Tuning a minibinder against riboflavin biosynthesis intermediates N-glycosidase

Target sequence: MDIGSGKGYLASALSNFAPHPFVLDGIQIASMEGFLQSLKFSNPEMQKHVCTLVGRVAKAKGRGKNWQRTGKLYWNGQEIDRFSDDYQQLLNRAFEALYTQNEAARKALLASGDAVLEHSIGKENPKDTVLTRSEFCSRLMRLRERFRKEVRLR

Starting binder: MKISEAEVEKLAKEKGMSTEQARAFVEAMLEDFPHRKTEEELFRNIRKFYTAEEIRDIVREAQ

Here is the predicted structure of the unmutated complex.
Amino acid sequence: MDIGSGKGYLASALSNFAPHPFVLDGIQIASMEGFLQSLKFSNPEMQKHVCTLVGRVAKAKGRGKNWQRTGKLYWNGQEIDRFSDDYQQLLNRAFEALYTQNEAARKALLASGDAVLEHSIGKENPKDTVLTRSEFCSRLMRLRERFRKEVRLR
Amino acid sequence: MKISEAEVEKLAKEKGMSTEQARAFVEAMLEDFPHRKTEEELFRNIRKFYTAEEIRDIVREAQ
Repeated sequence: MDIGSGKGYLASALSNFAPHPFVLDGIQIASMEGFLQSLKFSNPEMQKHVCTLVGRVAKAKGRGKNWQRTGKLYWNGQEIDRFSDDYQQLLNRAFEALYTQNEAARKALLASGDAVLEHSIGKENPKDTVLTRSEFCSRLMRLRERFRKEVRLR
Repeated sequence: MKISEAEVEKLAKEKGMSTEQARAFVEAMLEDFPHRKTEEELFRNIRKFYTAEEIRDIVREAQ
């Protein structure tokens, strides 16, 4: 299954563009895309604002930020190296928060069944993106498997 | 939420752009997610966080 906005209901519902709100570290986030783009801004007020954005507006706000020159991202007053384990743990916490808190997102993930999740338009080089295809799809499939086990035990 | 035309015109003047561009941006900001923000908060955030270049870019991307 190839994930993306405008690729039918299920593929678009799993897109980071989807307006699926969640809370992370006390910050209100309107979409995963808003969260991901917000990492490019060191100013806390700007970061909180970018977290309120969805879809193409969120993506456009982050376009032009040259985070790649330094490899540094920012979250909740902390500078984080894009290539660090700390960043991977932040991604883990963010995806966990979204899919545990947002029922619509969780239902869409479970509805994907056993499909291998792909993101063909995504980038694979971590120097080029804050979230690679691997980082994205592997997290979704791990969460899906965990939630499927929980549903079966109920 | 209803958007005051006077606020859109004020934004357009402040950013040096057409009222049509300013309106398109405001509509893009309101699209797809019900926020519990007032009109006052919306325009305050736009003035604080966006340059004219960013607004033009976002309007182009949202189309």

The target is riboflavin biosynthesis intermediates N-glycosidase, or a domain of it. Our 63-residue minibinder sits on a largely helical site, where target Met46, Leu53, Val54, Val57 and Ala60 offer nonpolar surface alongside polar His49 and Thr52. The site also holds acidic Glu45 and a basic stretch of Arg56, Lys61, Arg63 and Lys65.

All structures and binding effects here come from prediction rather than measurement. Each round makes one binder mutation in the reference, meaning the best design so far, and compares the two.

Problem: What does p.Asp32Gln do in the binder's second helix?

Solution: It brings a large predicted gain and becomes the reference. Asp32 rests against target Val54 alone, whereas Gln32 also reaches Leu53 and Val57 and hydrogen-bonds to the Val54 backbone. The longer, neutral side chain probably suits this nonpolar patch better. Binder Phe33 also picks up target Thr52, while binder Ala62 loses a backbone hydrogen bond to target Arg56.

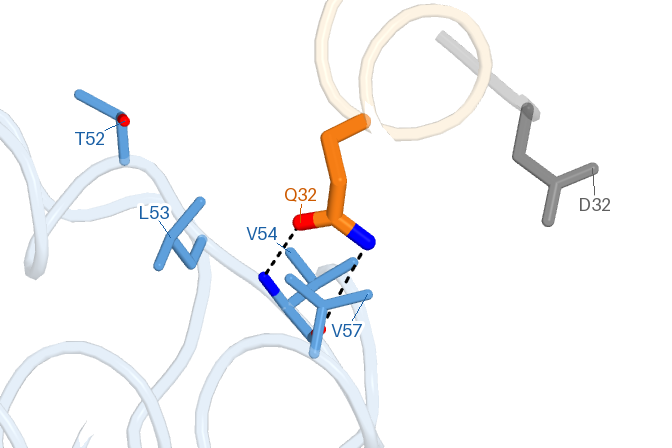
The p.Asp32Gln site, with the old binder overlaid on the new pose: old side chain gray, new orange, and target Thr52, Leu53, Val54 and Val57 blue. In every panel, a dashed line is a polar contact in that particular model; a bond that most other predictions lack is treated as absent in the text.

Problem: How does p.Asp57Lys, a charge reversal in the fourth helix, fare?

Solution: Computed binding goes down. Asp57 only grazes target Ala60 and Arg63. Lysine hydrogen-bonds to both their backbones, but binder Glu61 loses its backbone hydrogen bond to target Arg56. Positive charge beside the basic stretch may cost more than the new bonds return.

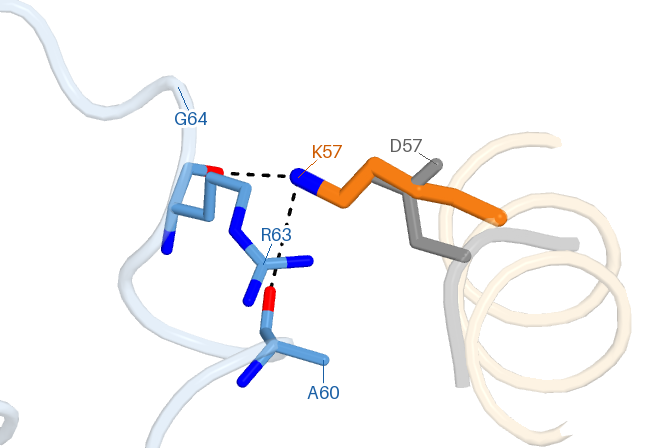
The p.Asp57Lys mutation beside target Ala60, Arg63 and Gly64.

Problem: What about p.Ile58Asn, one position along?

Solution: The predicted loss is large. Ile58 lies against target Val57, and asparagine trades that contact for hydrogen bonds to target Arg56. Binder Gln32 loses its bond to target Val54, and binder Glu61 loses contacts with target Arg56 and Arg63. Polar bonds seem a poor substitute for nonpolar packing here.

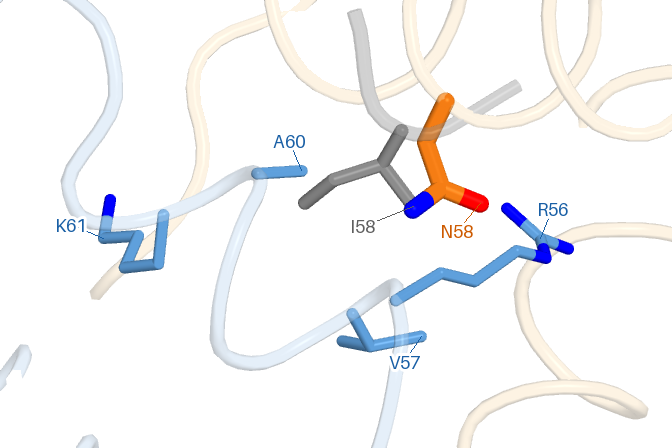
The p.Ile58Asn mutation with target Arg56, Val57, Ala60 and Lys61.

Problem: What follows from p.Glu54Lys, also in the fourth helix?

Solution: The modelled interaction gets much weaker. Glu54 lies along target Lys61 and forms a salt bridge with it. With lysine, the binder cannot be placed reliably, plausibly because attraction has turned into repulsion.

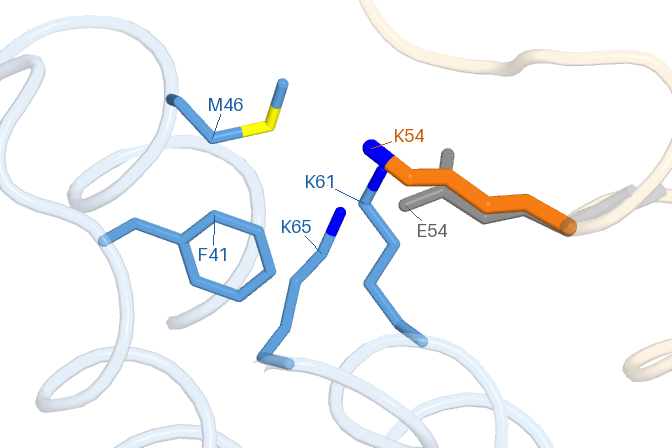
The p.Glu54Lys variant overlaid on the earlier pose, with target Phe41, Met46, Lys61 and Lys65.

Problem: How does a neutral side chain, p.Glu54Asn, do there?

Solution: It too is expected to hurt badly. Asparagine is shorter and cannot make the salt bridge to target Lys61, and no dependable pose emerges. This suggests that losing the acid is costly even without adding a positive charge.

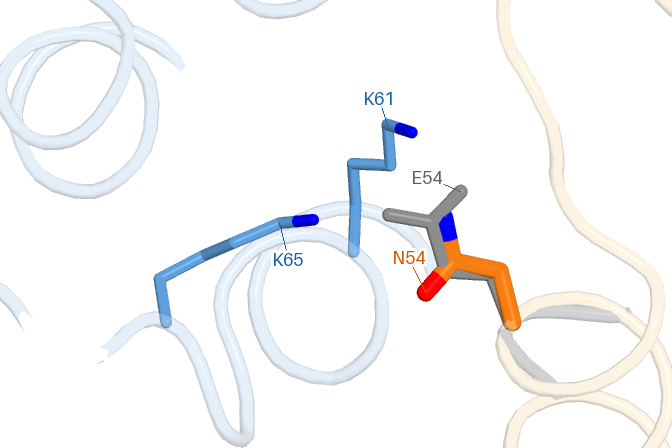
The p.Glu54Asn variant overlaid on the earlier pose, with target Lys61 and Lys65.

Problem: What does p.Phe49Leu change in the third helix?

Solution: The result is a predicted loss. Like phenylalanine, leucine touches target Glu45, Met46 and His49, and its backbone hydrogen-bonds to target Lys61. The unchanged partners do not explain the drop, though a broad ring may cover them better.

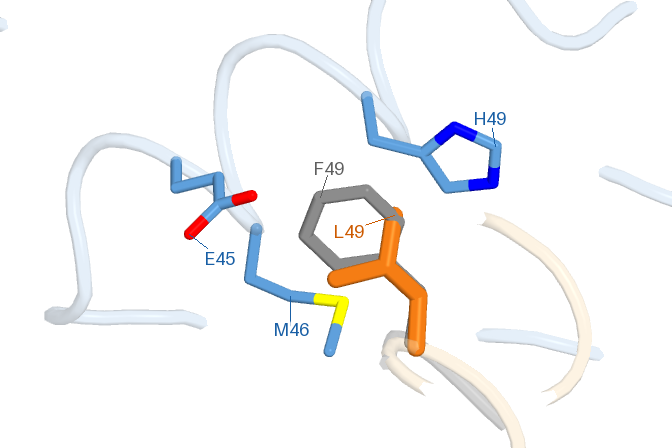
The p.Phe49Leu mutation against target Glu45, Met46 and His49.

Problem: What happens with p.Asn45Met, a turn earlier in that helix?

Solution: Computed binding goes up, and Met45 joins Gln32 in the reference. Asn45 has no consistent partner, while methionine settles against target His49, probably helped by its long, flexible, nonpolar chain. This comes despite binder Gln32 leaving target Leu53 and binder Glu61 losing its backbone bond to target Arg56.

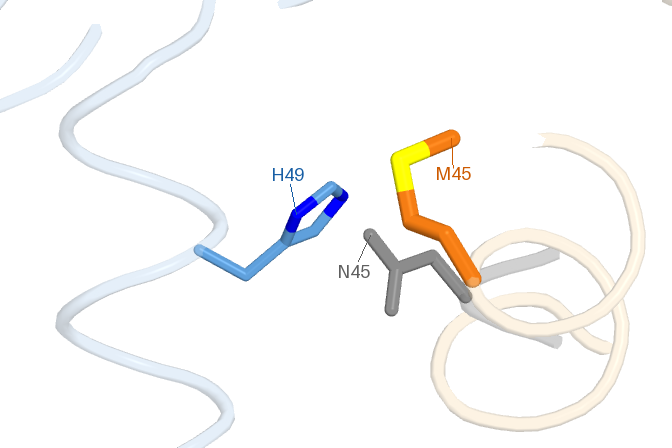
The p.Asn45Met mutation beside target His49.

Problem: How does an aromatic ring, p.Met45Tyr, compare?

Solution: It produces a large predicted loss. Tyrosine only brushes target His49, where methionine makes a steady contact, although binder Gln32 regains target Leu53. The rigid, bulky ring may be unable to follow methionine's path.

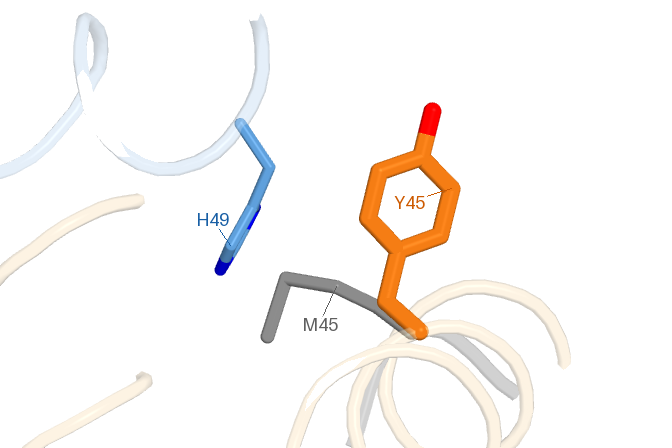
The p.Met45Tyr mutation beside target His49.

Problem: What comes of the nonpolar exchange p.Ile58Met in the fourth helix?

Solution: The modelled interaction weakens. Both residues contact target Val57 and Ala60. Elsewhere, binder Met29 gains target Val57, but binder Phe33 and Glu61 come away from target His49 and Ala60, respectively. Compact, branched isoleucine may seat the surrounding interface better.

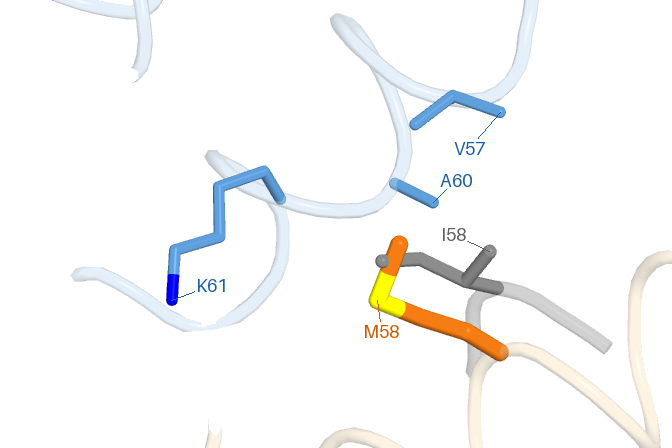
The p.Ile58Met mutation with target Val57, Ala60 and Lys61.

Problem: What is the effect of p.Gln32Glu in the second helix?

Solution: Computed binding falls sharply. Glutamate keeps the hydrogen bond to the target's Val54 backbone and the contact with Val57, and adds Leu53; binder Met29 also reaches target Val57. These contacts do not account for the loss. One possible cause is the cost of partly burying a charge, which would also fit aspartate's showing here.

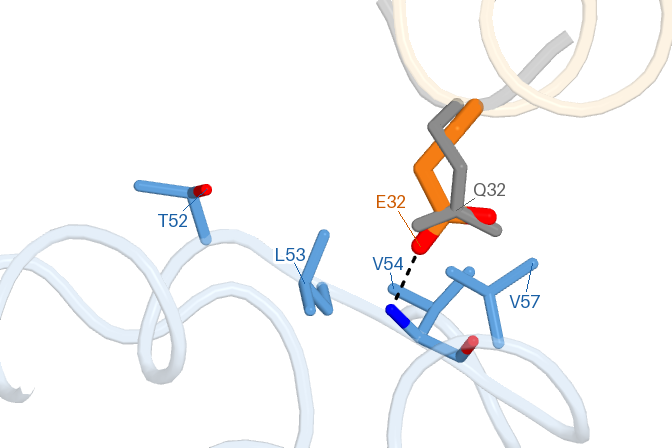
The p.Gln32Glu mutation with target Thr52, Leu53, Val54 and Val57.

Problem: Back in the fourth helix, how does p.Glu54Arg fare?

Solution: It is expected to hurt greatly. In the current reference, Glu54 forms salt bridges with both target Lys61 and Lys65. Arginine would put positive charge near those lysines, a likely reason the variant has no trustworthy placement.

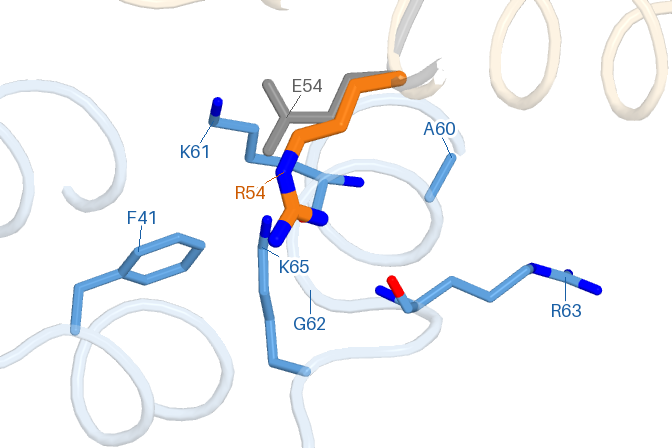
The p.Glu54Arg variant overlaid on the earlier pose, with target Phe41, Ala60, Lys61, Gly62, Arg63 and Lys65.

Problem: What does p.Tyr50His do in the loop between the third and fourth helices?

Solution: The modelled interaction becomes far weaker. Tyr50 hydrogen-bonds to target His49 and nestles against both His49 and Lys61. Histidine keeps only the hydrogen bond. The binder shifts, and its Phe33 and Glu61 lose target His49 and Ala60, respectively. The bond alone appears insufficient without the larger ring's packing.

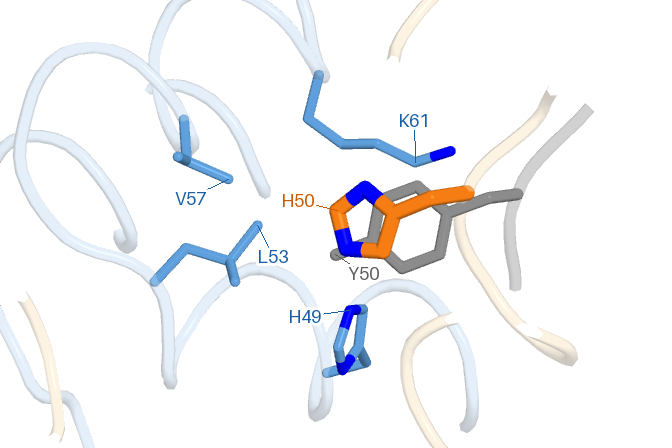
The p.Tyr50His mutation with target His49, Leu53, Val57 and Lys61.

Problem: What about a small polar residue in the third helix, p.Met45Ser?

Solution: This is a predicted loss. Serine hardly reaches methionine's partner, target His49, and binder Ile58 loses target Ala60. Like asparagine, serine is probably too short and polar to cover the histidine ring.

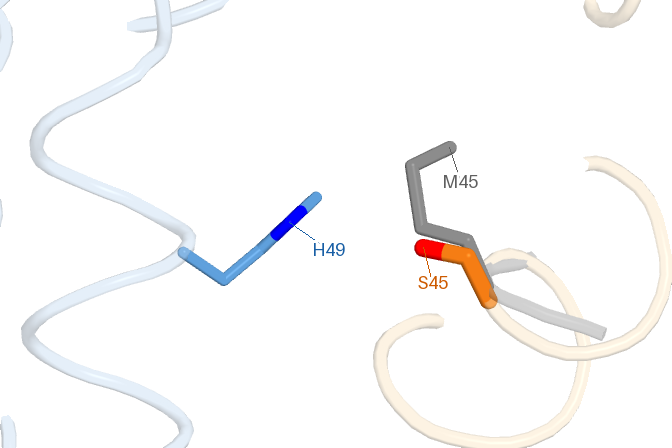
The p.Met45Ser mutation beside target His49.

Problem: How does p.Phe33Thr play out in the loop after the second helix?

Solution: Computed binding drops. Phe33 spans target His49, Thr52 and Leu53, while threonine makes no lasting contact, presumably for lack of reach. Binder Gln32 recovers target Leu53 and binder Glu61 its backbone bond to target Arg56, but these apparently cannot replace the ring.

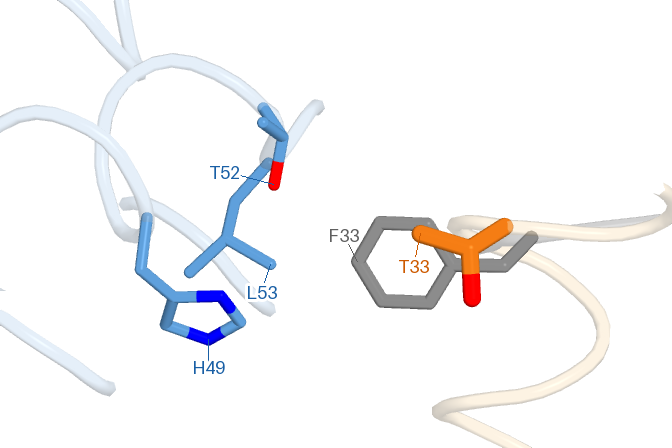
The p.Phe33Thr mutation with target His49, Thr52 and Leu53.

Problem: What does p.Asp57His bring to the fourth helix?

Solution: Predicted binding is about the same, so the reference keeps Asp57. Histidine leans on target Arg63, which aspartate only skims, but binder Arg60 now sits near that same positive residue. The added contact and the repulsion may cancel.

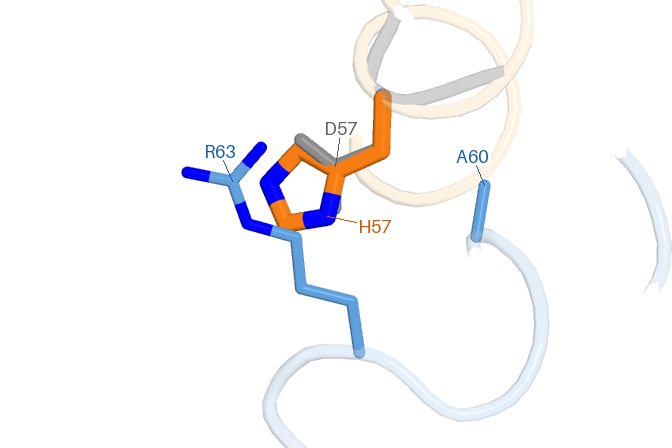
The p.Asp57His mutation beside target Ala60 and Arg63.

Problem: How does a different ring in the third helix, p.Phe49His, compare?

Solution: It is expected to hurt. The new histidine retains contact with target Met46 and His49 and the backbone bond to target Lys61. It no longer touches target Glu45, which also loses its salt bridge to binder Lys48. Together with leucine's result, this suggests a preference for a large nonpolar ring.

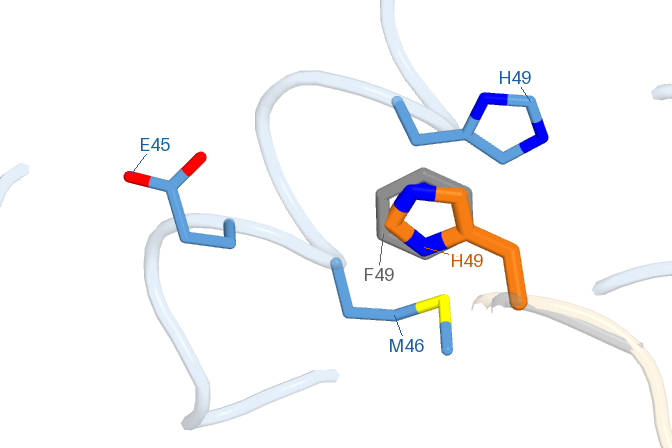
The binder's p.Phe49His mutation against target Glu45, Met46 and His49.

Problem: What happens with p.Tyr50Ala in the adjoining loop?

Solution: A large predicted loss follows. Alanine's methyl group offers neither tyrosine's hydrogen bond to target His49 nor its broad surface against His49 and Lys61. The binder's position becomes uncertain, so its new contacts cannot be read.

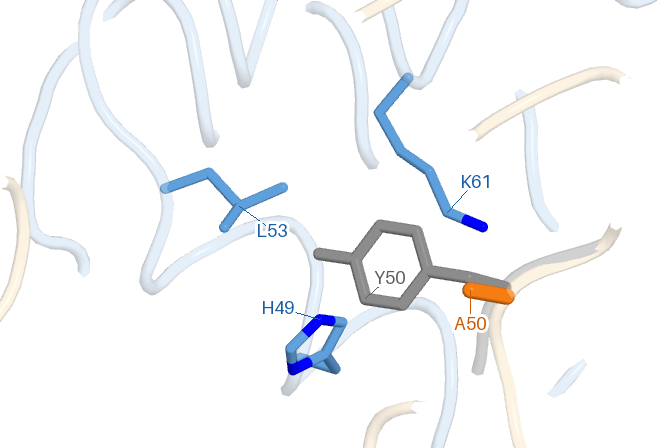
The p.Tyr50Ala variant overlaid on the earlier pose, with target His49, Leu53 and Lys61.

Problem: And with p.Tyr50Leu at the same position?

Solution: Computed binding again falls steeply, with no convincing pose. Nonpolar bulk alone seems unable to replace tyrosine against target His49 and Lys61, perhaps because leucine lacks both the flat ring and the hydroxyl.

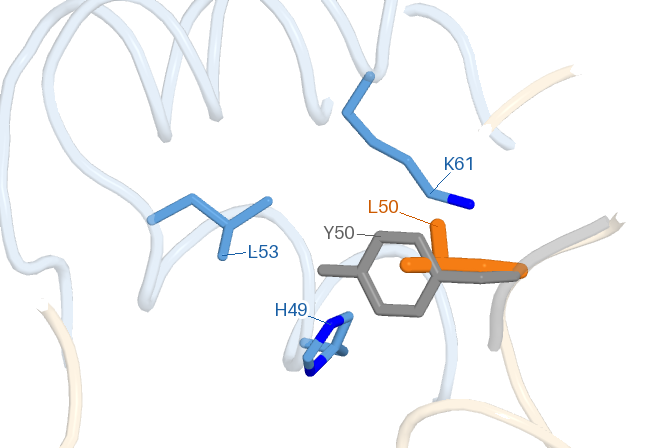
The p.Tyr50Leu variant overlaid on the earlier pose, with target His49, Leu53 and Lys61.

Problem: What does a branched nonpolar residue, p.Glu54Ile, do in the fourth helix?

Solution: The modelled interaction is much weaker. Isoleucine makes only glancing contact with target Ala60 and Lys61, and the salt bridges to target Lys61 and Lys65 are gone. Binder Ile58 also loses target Ala60. Every replacement tried here removes the negative charge, the likeliest common cause.

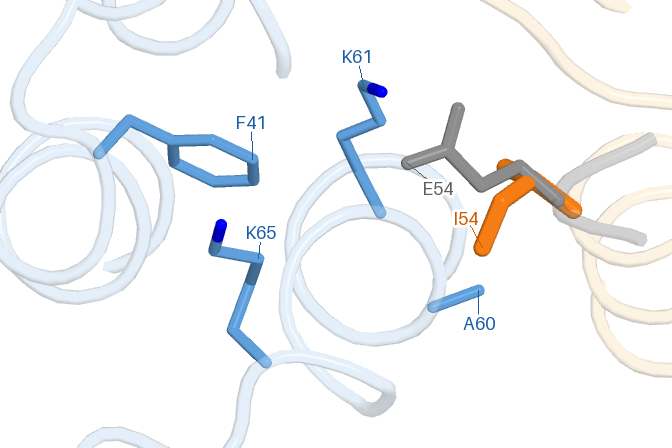
The p.Glu54Ile mutation with target Phe41, Ala60, Lys61 and Lys65.

The best design of the series is p.Asp32Gln/p.Asn45Met, with a large predicted gain over the start and a confidently modelled interface.

Final binder: MKISEAEVEKLAKEKGMSTEQARAFVEAMLEQFPHRKTEEELFRMIRKFYTAEEIRDIVREAQ

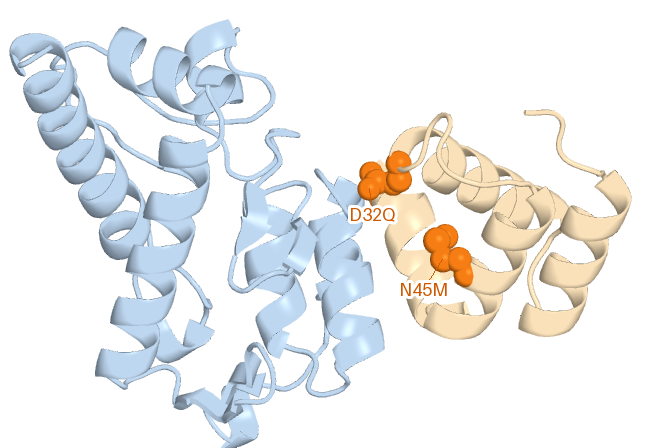
The final complex, with the target pale blue, the binder pale orange, and the side chains changed by p.Asp32Gln/p.Asn45Met as orange spheres.

Against this target, the predictions favor surrounding its His49 with large side chains: binder Phe33, Met45, Phe49 and Tyr50. Position 50 appears to need both tyrosine's ring and its hydrogen bond. Phenylalanine leads the alternatives tried at 33 and 49, and flexible methionine beats both short polar residues and tyrosine at 45. Over the nonpolar patch around target Val57, the preferred binder residues are neutral Gln32, which bonds to the target's Val54 backbone, and branched, nonpolar Ile58.

The predictions also favor complementary charges, above all binder Glu54 against target Lys61 and Lys65. Binder Glu61 pairs with target Arg63 and binder Lys48 with target Glu45, though neither is varied here. Binder position 57 accepts aspartate or histidine. The changes to avoid are removing the acid at 54, placing positive charge at 54 or 57, putting an acid at 32, and shrinking the aromatic side chains around target His49.